# Minibinder design review: a bacterial selenocysteine-containing oxidoreductase

Target sequence: MERRLFFLINMAQRKMFRYVDSACEAELGFSVTQVAALLFIARHEGGLQKDLGAALALNKPAVTGLCGRMEQNGLIERRPCEQDGRASRLYLTPQGKAVLPRVMPLLTRMNASLAADFSDEELDVVVRFLNKVMDNFA

Starting binder sequence: QEDRTAREFRLLIFFLLFDYEDNGGDIETARRLFRRSVAAMFGEEAVPYFERNFDTFFGVSEEERRRRRR

This is the structural model for those sequences.
């Protein structure tokens, strides 16, 4: 079988990104963006909605819509910022906190699935190849 | 609606957190991986733009705590 490496890398990357989106929705019930937002808020409880937008590269309409949906779904609570009444502070609800322990086991299983059926020596070659791609085609 | 570049960035944050947890929460290792990943995904010129997002996610409260101690 021919080794069409550019094609395989592109297909593999696109497959994995779609799979992560699908797995988050199927296994956790939320989009990758919603889970990323929960992780940010868990790290910065009481943090500003605008800082969530900055952290996740969301513009103001997008972060406002995201937070509205997450609040409607019972994952977060928004409170007015005392220093600036136009700003909102973000807090996890108990339901939102309950999502977080399920995230890492999902990612661990996905990573283990990729490594399955390969020896340590074979995986070292794969790592060397992928690092070459990242370093040499700048 | 949503920029594909921004969605891919959020996936990068997702995977970066996995690696961060795996290596004991070493933020400088996470920063090196982040910079390399952004450069590979979006080009070297994108690194300064996305590094502000990284700093907001990982670094803002540490800097603020340090200032409050003085």
């Amino acid at each position: 079988m021919e080794r069409r490496l550019f094609f395989l890398i592109n297909m593999a990357q696109r497959k994995m990104f779609r799979y992560v989106d699908s797995a988050c929705e199927a296994e956790l019930g939320f989009s990758v963006t919603q889970v990323a937002a929960l992780l940010f808020i868990a790290r910065h409880e009481g943090g500003l909605q605008k800082d969530l937008g900055a952290a996740l590269a969301l513009n103001k309409p997008a972060v406002t819509g995201l937070c509205g949906r997450m609040e409607q779904n019972g994952l977060i609570e928004r409170r007015p910022c005392e220093q600036d009444g136009r700003a909102s502070r973000l807090y996890l609800t108990p339901q939102g906190k309950a999502v977080l322990p399920r995230v890492m086991p999902l990612l661990t299983r996905m990573n283990a699935s990729l490594a399955a059926d390969f020896s340590d020596e074979e995986l070292d070659v794969v790592v060397r190849f992928l690092n070459k791609v990242m370093d040499n085609f700048a | 609606q949503e920029d594909r570049t921004a969605r891919e960035f959020r996936l990068l944050i997702f995977f970066l957190l996995f690696d961060y947890e795996d290596n004991g929460g070493d933020i400088e290792t996470a920063r090196r991986l982040f910079r390399r990943s952004v450069a590979a995904m979006f080009g070297e010129e994108a690194v300064p733009y996305f590094e502000r997002n990284f700093d907001t996610f990982f670094g803002v409260s540490e800097e603020e705590r340090r200032r409050r101690r003085r």

All structures and effects on binding described here are computed, not measured.

## Helix 1 beside target Phe17

The first candidate carries Leu11Gln in binder helix 1, and predicted affinity increases. Leucine rests against target Phe17, Val20 and Val32. Glutamine gives up Val32 but keeps the others, adding hydrogen bonds to the target's Asp21 and Phe17 backbone, while binder Phe14 loses touch with target Cys24. An amide probably suits this spot because polar partners border the hydrophobic surface. This candidate becomes the parent sequence, on which further changes are made and judged.

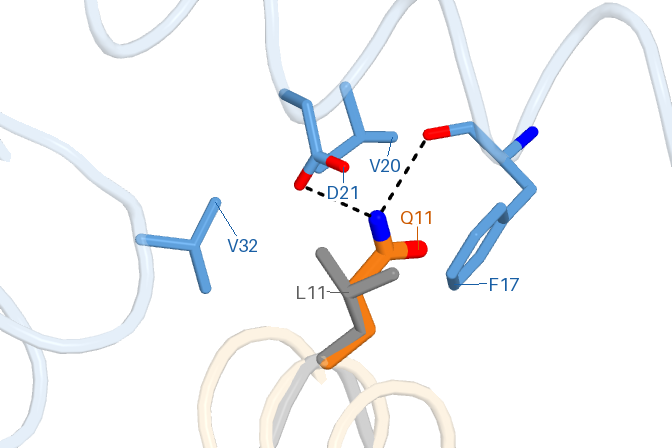
Leu11Gln is shown with the old side chain in gray, the new one in orange, and target Phe17, Val20, Asp21 and Val32 in blue. Here and below, any dashes link polar atoms that lie close in one sampled model; the text goes by what most predictions agree on, which may be fewer bonds.

## The surface from target Thr33 to Leu58

With Gly59Gln, in the binder loop after helix 3, predicted affinity is much lower. Glycine only grazes target His44, and the candidate cannot be placed reliably on the target, so contacts offer no explanation. The loop may need a backbone shape that glycine adopts more easily.

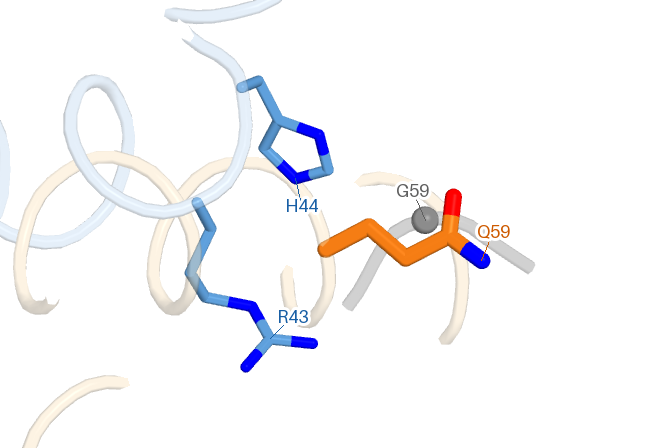
Gly59Gln appears near target Arg43 and His44, with the candidate laid onto the parent's pose.

Phe57Met, in binder helix 3, comes out behind in the prediction. The phenyl ring lies against target Leu39, Phe40, Arg43, Ala55 and Leu56. Methionine retains the backbone hydrogen bonds to target Arg43 and His44, but its packing shrinks to Phe40 and Ala55, and several helix 1 contacts shift. A slender, flexible chain seems to fill this site less well than a ring.

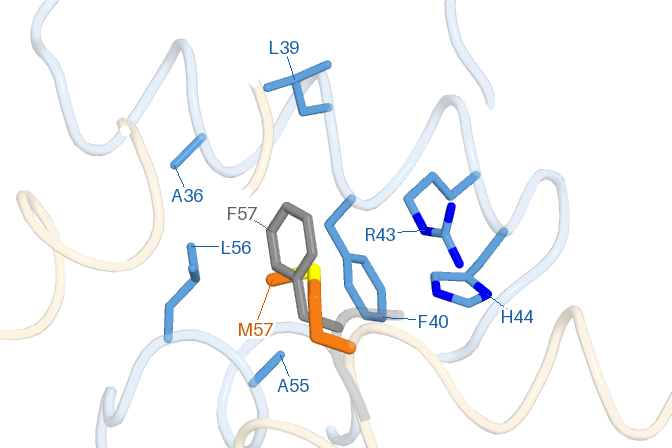
Phe57Met is drawn among target Leu39, Phe40, Arg43, His44, Ala55 and Leu56.

Asn53Tyr, in the same helix, scores below the parent sequence. Asparagine hydrogen-bonds to the backbone of target Ala54, whereas tyrosine lies across target Ala54, Ala55 and Ala57. Binder Phe57 also loses its backbone bond to target Arg43. The added packing apparently does not repay the lost polar contacts.

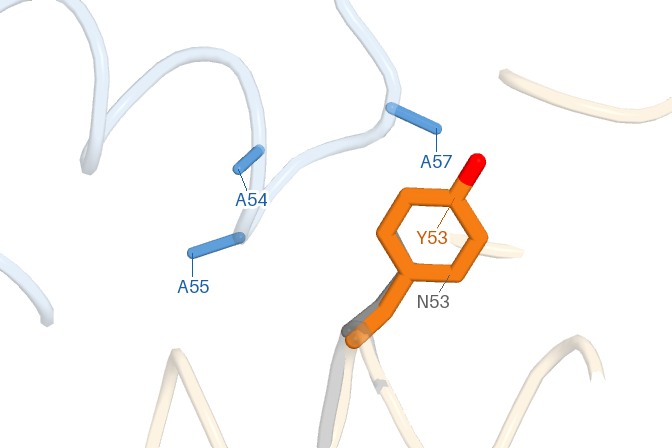
Asn53Tyr sits beside target Ala54, Ala55 and Ala57.

Arg10Leu changes binder helix 1, and predicted affinity decreases sharply. Both side chains touch target Thr33 and Leu56, but only arginine hydrogen-bonds to Thr33 and the Leu56 backbone. Those bonds likely matter more than the contacts that binder Phe14 gains with target Cys24 and Leu39.

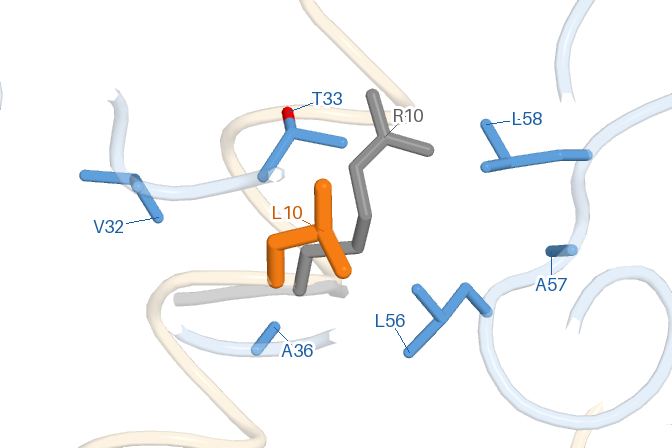
Arg10Leu is shown with target Val32, Thr33, Ala36, Leu56, Ala57 and Leu58.

For Asn53Gln in binder helix 3, predicted affinity is lower. Glutamine merely brushes target Ala54 and Ala55, without asparagine's bond to the Ala54 backbone, and binder Thr56 also loses contact with Ala54. Since the amide is preserved, the extra methylene probably puts it out of position.

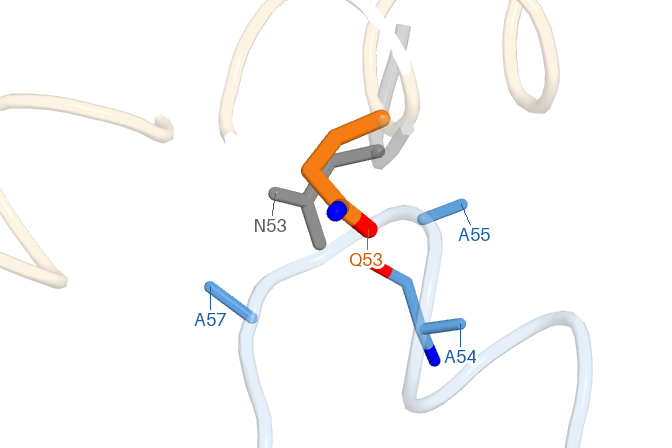
Asn53Gln appears alongside target Ala54, Ala55 and Ala57.

Phe58Leu, at the end of binder helix 3, comes out far behind in the prediction. Either residue bonds to target Arg43 through its own backbone, but the neighboring binder Phe57 now loses its equivalent bond. The contacts hardly account for so large an effect; the ring may help hold this end of the helix in shape.

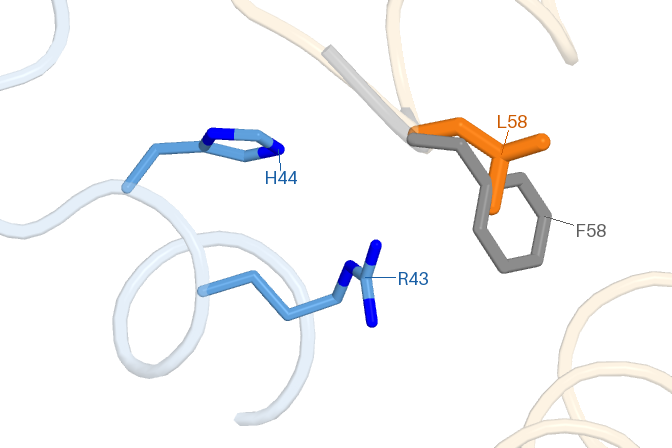
Phe58Leu is drawn next to target Arg43 and His44.

The binder change Asn53Phe scores below the parent sequence. The ring touches target Ala57 but cannot hydrogen-bond to the Ala54 backbone. Binder Thr56 also leaves target Asp51, and binder Phe57 and Phe58 lose their backbone bonds to target Arg43. Tyrosine, glutamine and phenylalanine all forfeit the Ala54 bond, suggesting that it helps seat helix 3.

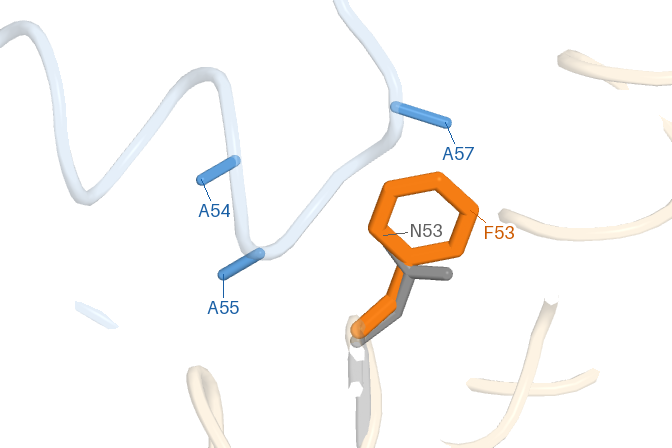
Asn53Phe is shown near target Ala54, Ala55 and Ala57.

## The target-facing side of helix 1

With Phe15Asn in binder helix 1, predicted affinity decreases greatly. Phenylalanine spans target Val20 and Leu107, while the asparagine candidate yields no trustworthy bound arrangement. A small polar group is presumably a poor match for these hydrophobic side chains.

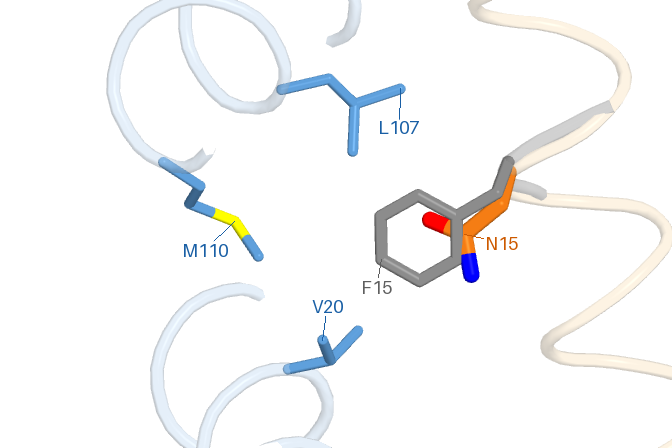
Phe15Asn appears with target Val20, Leu107 and Met110.

Gln11Ala, a turn earlier, comes out behind in the prediction. Alanine still touches target Phe17, but loses glutamine's contact with Val20 and its hydrogen bonds to Asp21 and the Phe17 backbone. Among other shifts, binder Arg10 loses its bond to target Leu56. Both leucine and alanine trail glutamine, which points to the amide as the useful feature.

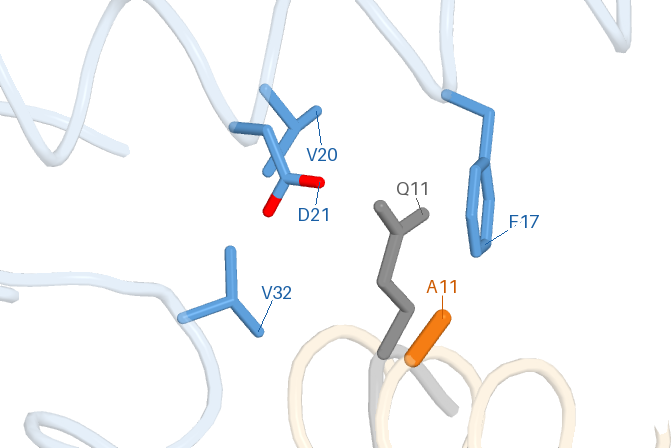
Gln11Ala is drawn with target Phe17, Val20, Asp21 and Val32.

Phe9Ile, in the same helix, gives a lower predicted affinity. Phenylalanine reaches target Leu56 and Ala57, whereas isoleucine makes no lasting contact. Binder Ala6 picks up target Ala57, but this appears insufficient to replace the ring's reach.

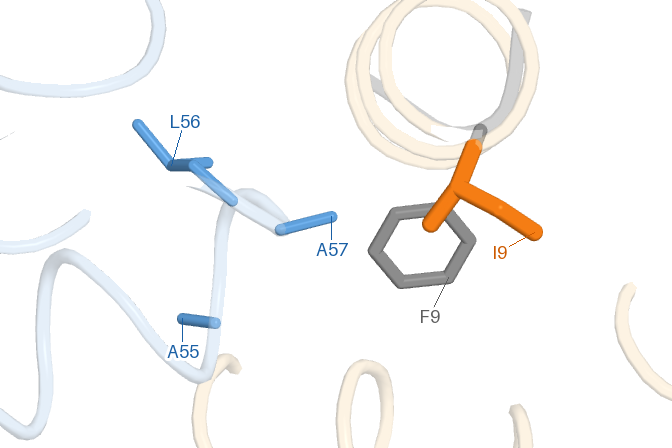
Phe9Ile is shown beside target Ala55, Leu56 and Ala57.

The binder change Phe15His scores far below the parent sequence. Histidine does not maintain phenylalanine's contacts with target Val20 and Leu107, and binder Phe14 parts from target Val103. Together with the asparagine result, this suggests that the position needs hydrophobicity and that a ring alone is not enough.

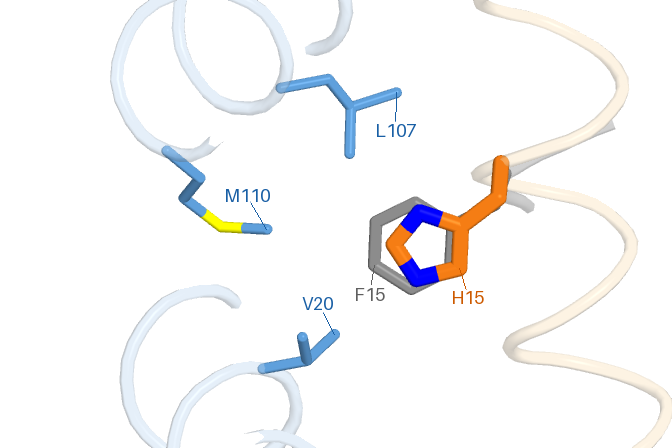
Phe15His appears near target Val20, Leu107 and Met110.

## Helix 2 and the target's C-terminal end

For Arg36Tyr in binder helix 2, predicted affinity is far lower. Arginine forms a salt bridge with target Asp135, hydrogen-bonds to the side chain and backbone of Asn131, and leans on Asn131 and Met134. Tyrosine sustains none of this. The site seems to favor a long, positively charged hydrogen-bond donor over a neutral ring.

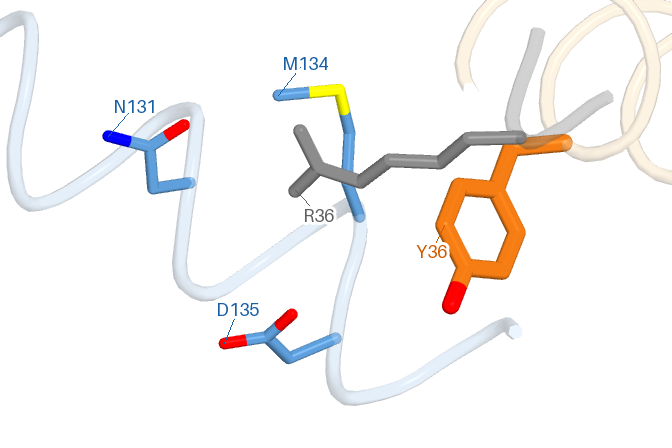
Arg36Tyr is drawn with target Asn131, Met134 and Asp135.

## The N-terminal turns of helix 1

Glu8Phe, early in binder helix 1, comes out behind in the prediction. Both residues contact target Phe17, so the ring adds no new partner. Binder Arg4 also moves away from the similarly charged target Arg14, which should if anything help. The contacts leave this outcome unexplained.

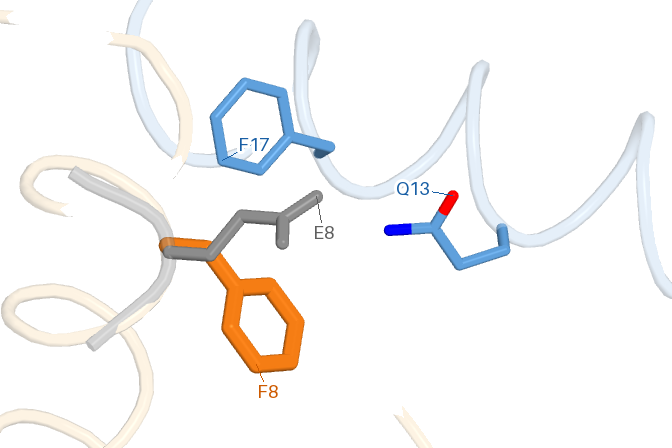
Glu8Phe sits alongside target Gln13 and Phe17.

When the binder carries Arg4Phe, predicted affinity decreases steeply. Arginine lies near target Arg14, a possible source of repulsion, while phenylalanine finds no stable partner. Binder Phe14 gains target Leu39 and binder Thr56 loses target Ala54, but these shifts do not clearly explain the drop. Removing an apparent charge conflict need not improve a design.

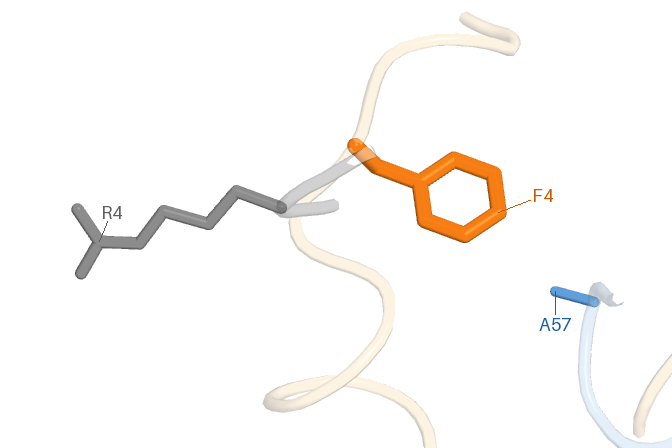
Arg4Phe is shown with target Ala57, with the parent binder laid onto the new pose.

## The patches around target Leu39 and Leu107

Phe57Thr, in binder helix 3, scores below the parent sequence. Threonine keeps only the backbone bond to target His44, losing the one to Arg43 and all the ring's packing. As with methionine, helix 1 loses its hydrogen bond to target Leu56, and binder Phe18 leaves target Thr108. The bulk of phenylalanine may therefore both fill its own site and help position helix 1.

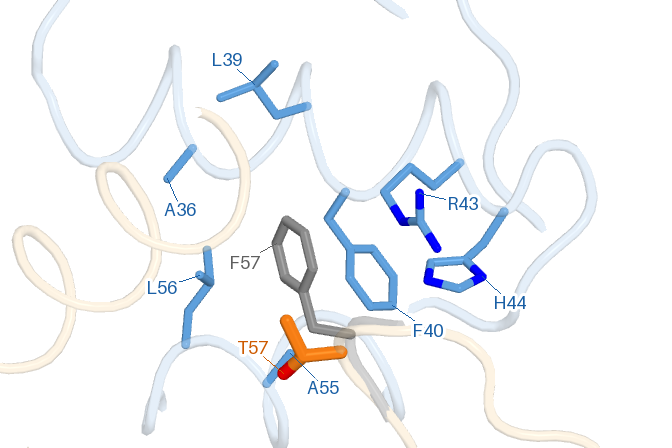
Phe57Thr is drawn among target Leu39, Phe40, Arg43, His44, Ala55 and Leu56.

With Phe18Trp in binder helix 1, predicted affinity is higher. Tryptophan preserves phenylalanine's contacts with target Met104, Leu107 and Thr108 and extends to Asn111. Binder Gln11 gains target Val32, and binder Phe14 exchanges target Val103 for Cys24 and Ala36. Binder Phe9 and Glu21 lose target Leu56 and Met104, respectively. The larger indole probably covers this helical surface better, though the accompanying shifts may contribute. The change is kept.

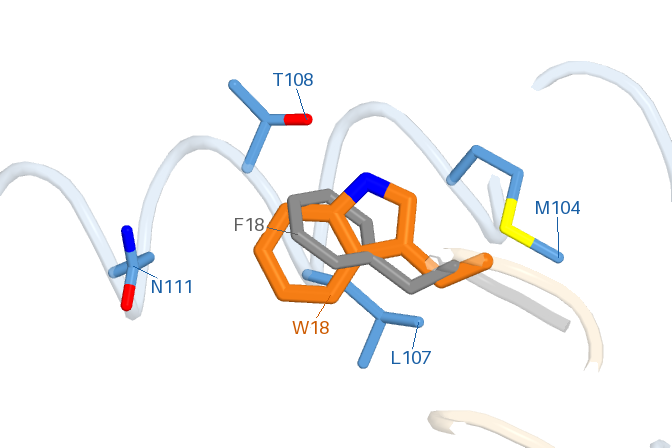
Phe18Trp appears against target Met104, Leu107, Thr108 and Asn111.

## The whole interface

The best design is Leu11Gln+Phe18Trp. Its predicted affinity is much higher than that of the starting binder, and its interface is modelled with confidence.

Final binder sequence: QEDRTAREFRQLIFFLLWDYEDNGGDIETARRLFRRSVAAMFGEEAVPYFERNFDTFFGVSEEERRRRRR

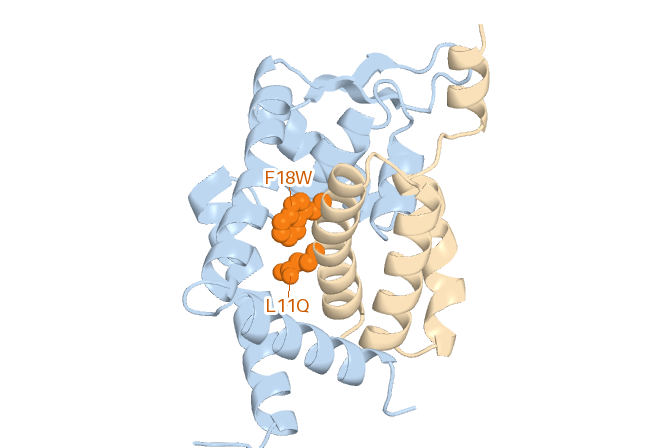
The final complex shows the target in pale blue and the binder in pale orange, with the Leu11Gln+Phe18Trp side chains as orange spheres.

The predictions favor a binder that brings large aromatic side chains to the target's hydrophobic patches: Trp18 along target Met104 to Asn111, Phe15 by target Leu107, and Phe57 among target Leu39, Phe40, Ala55 and Leu56. Binder Phe14 also packs broadly around target Val32 and Leu39, although no candidate tests it.

Around these, the predictions favor polar side chains with the reach to meet specific partners. Binder Gln11 bonds to target Asp21 and the Phe17 backbone, and binder Arg10 to target Thr33 and the Leu56 backbone. Binder Arg36 engages target Asn131 and Asp135, while the short amide of binder Asn53 meets the backbone of target Ala54.

They disfavor trading those hydrogen bonds for hydrophobic contact, making binder position 15 polar, or shrinking position 57. They also favor keeping binder Arg4, Glu8, Phe9, Phe58 and Gly59: the replacement tried at each lowers predicted affinity, even though their side chains make little or no contact with the target in the final model.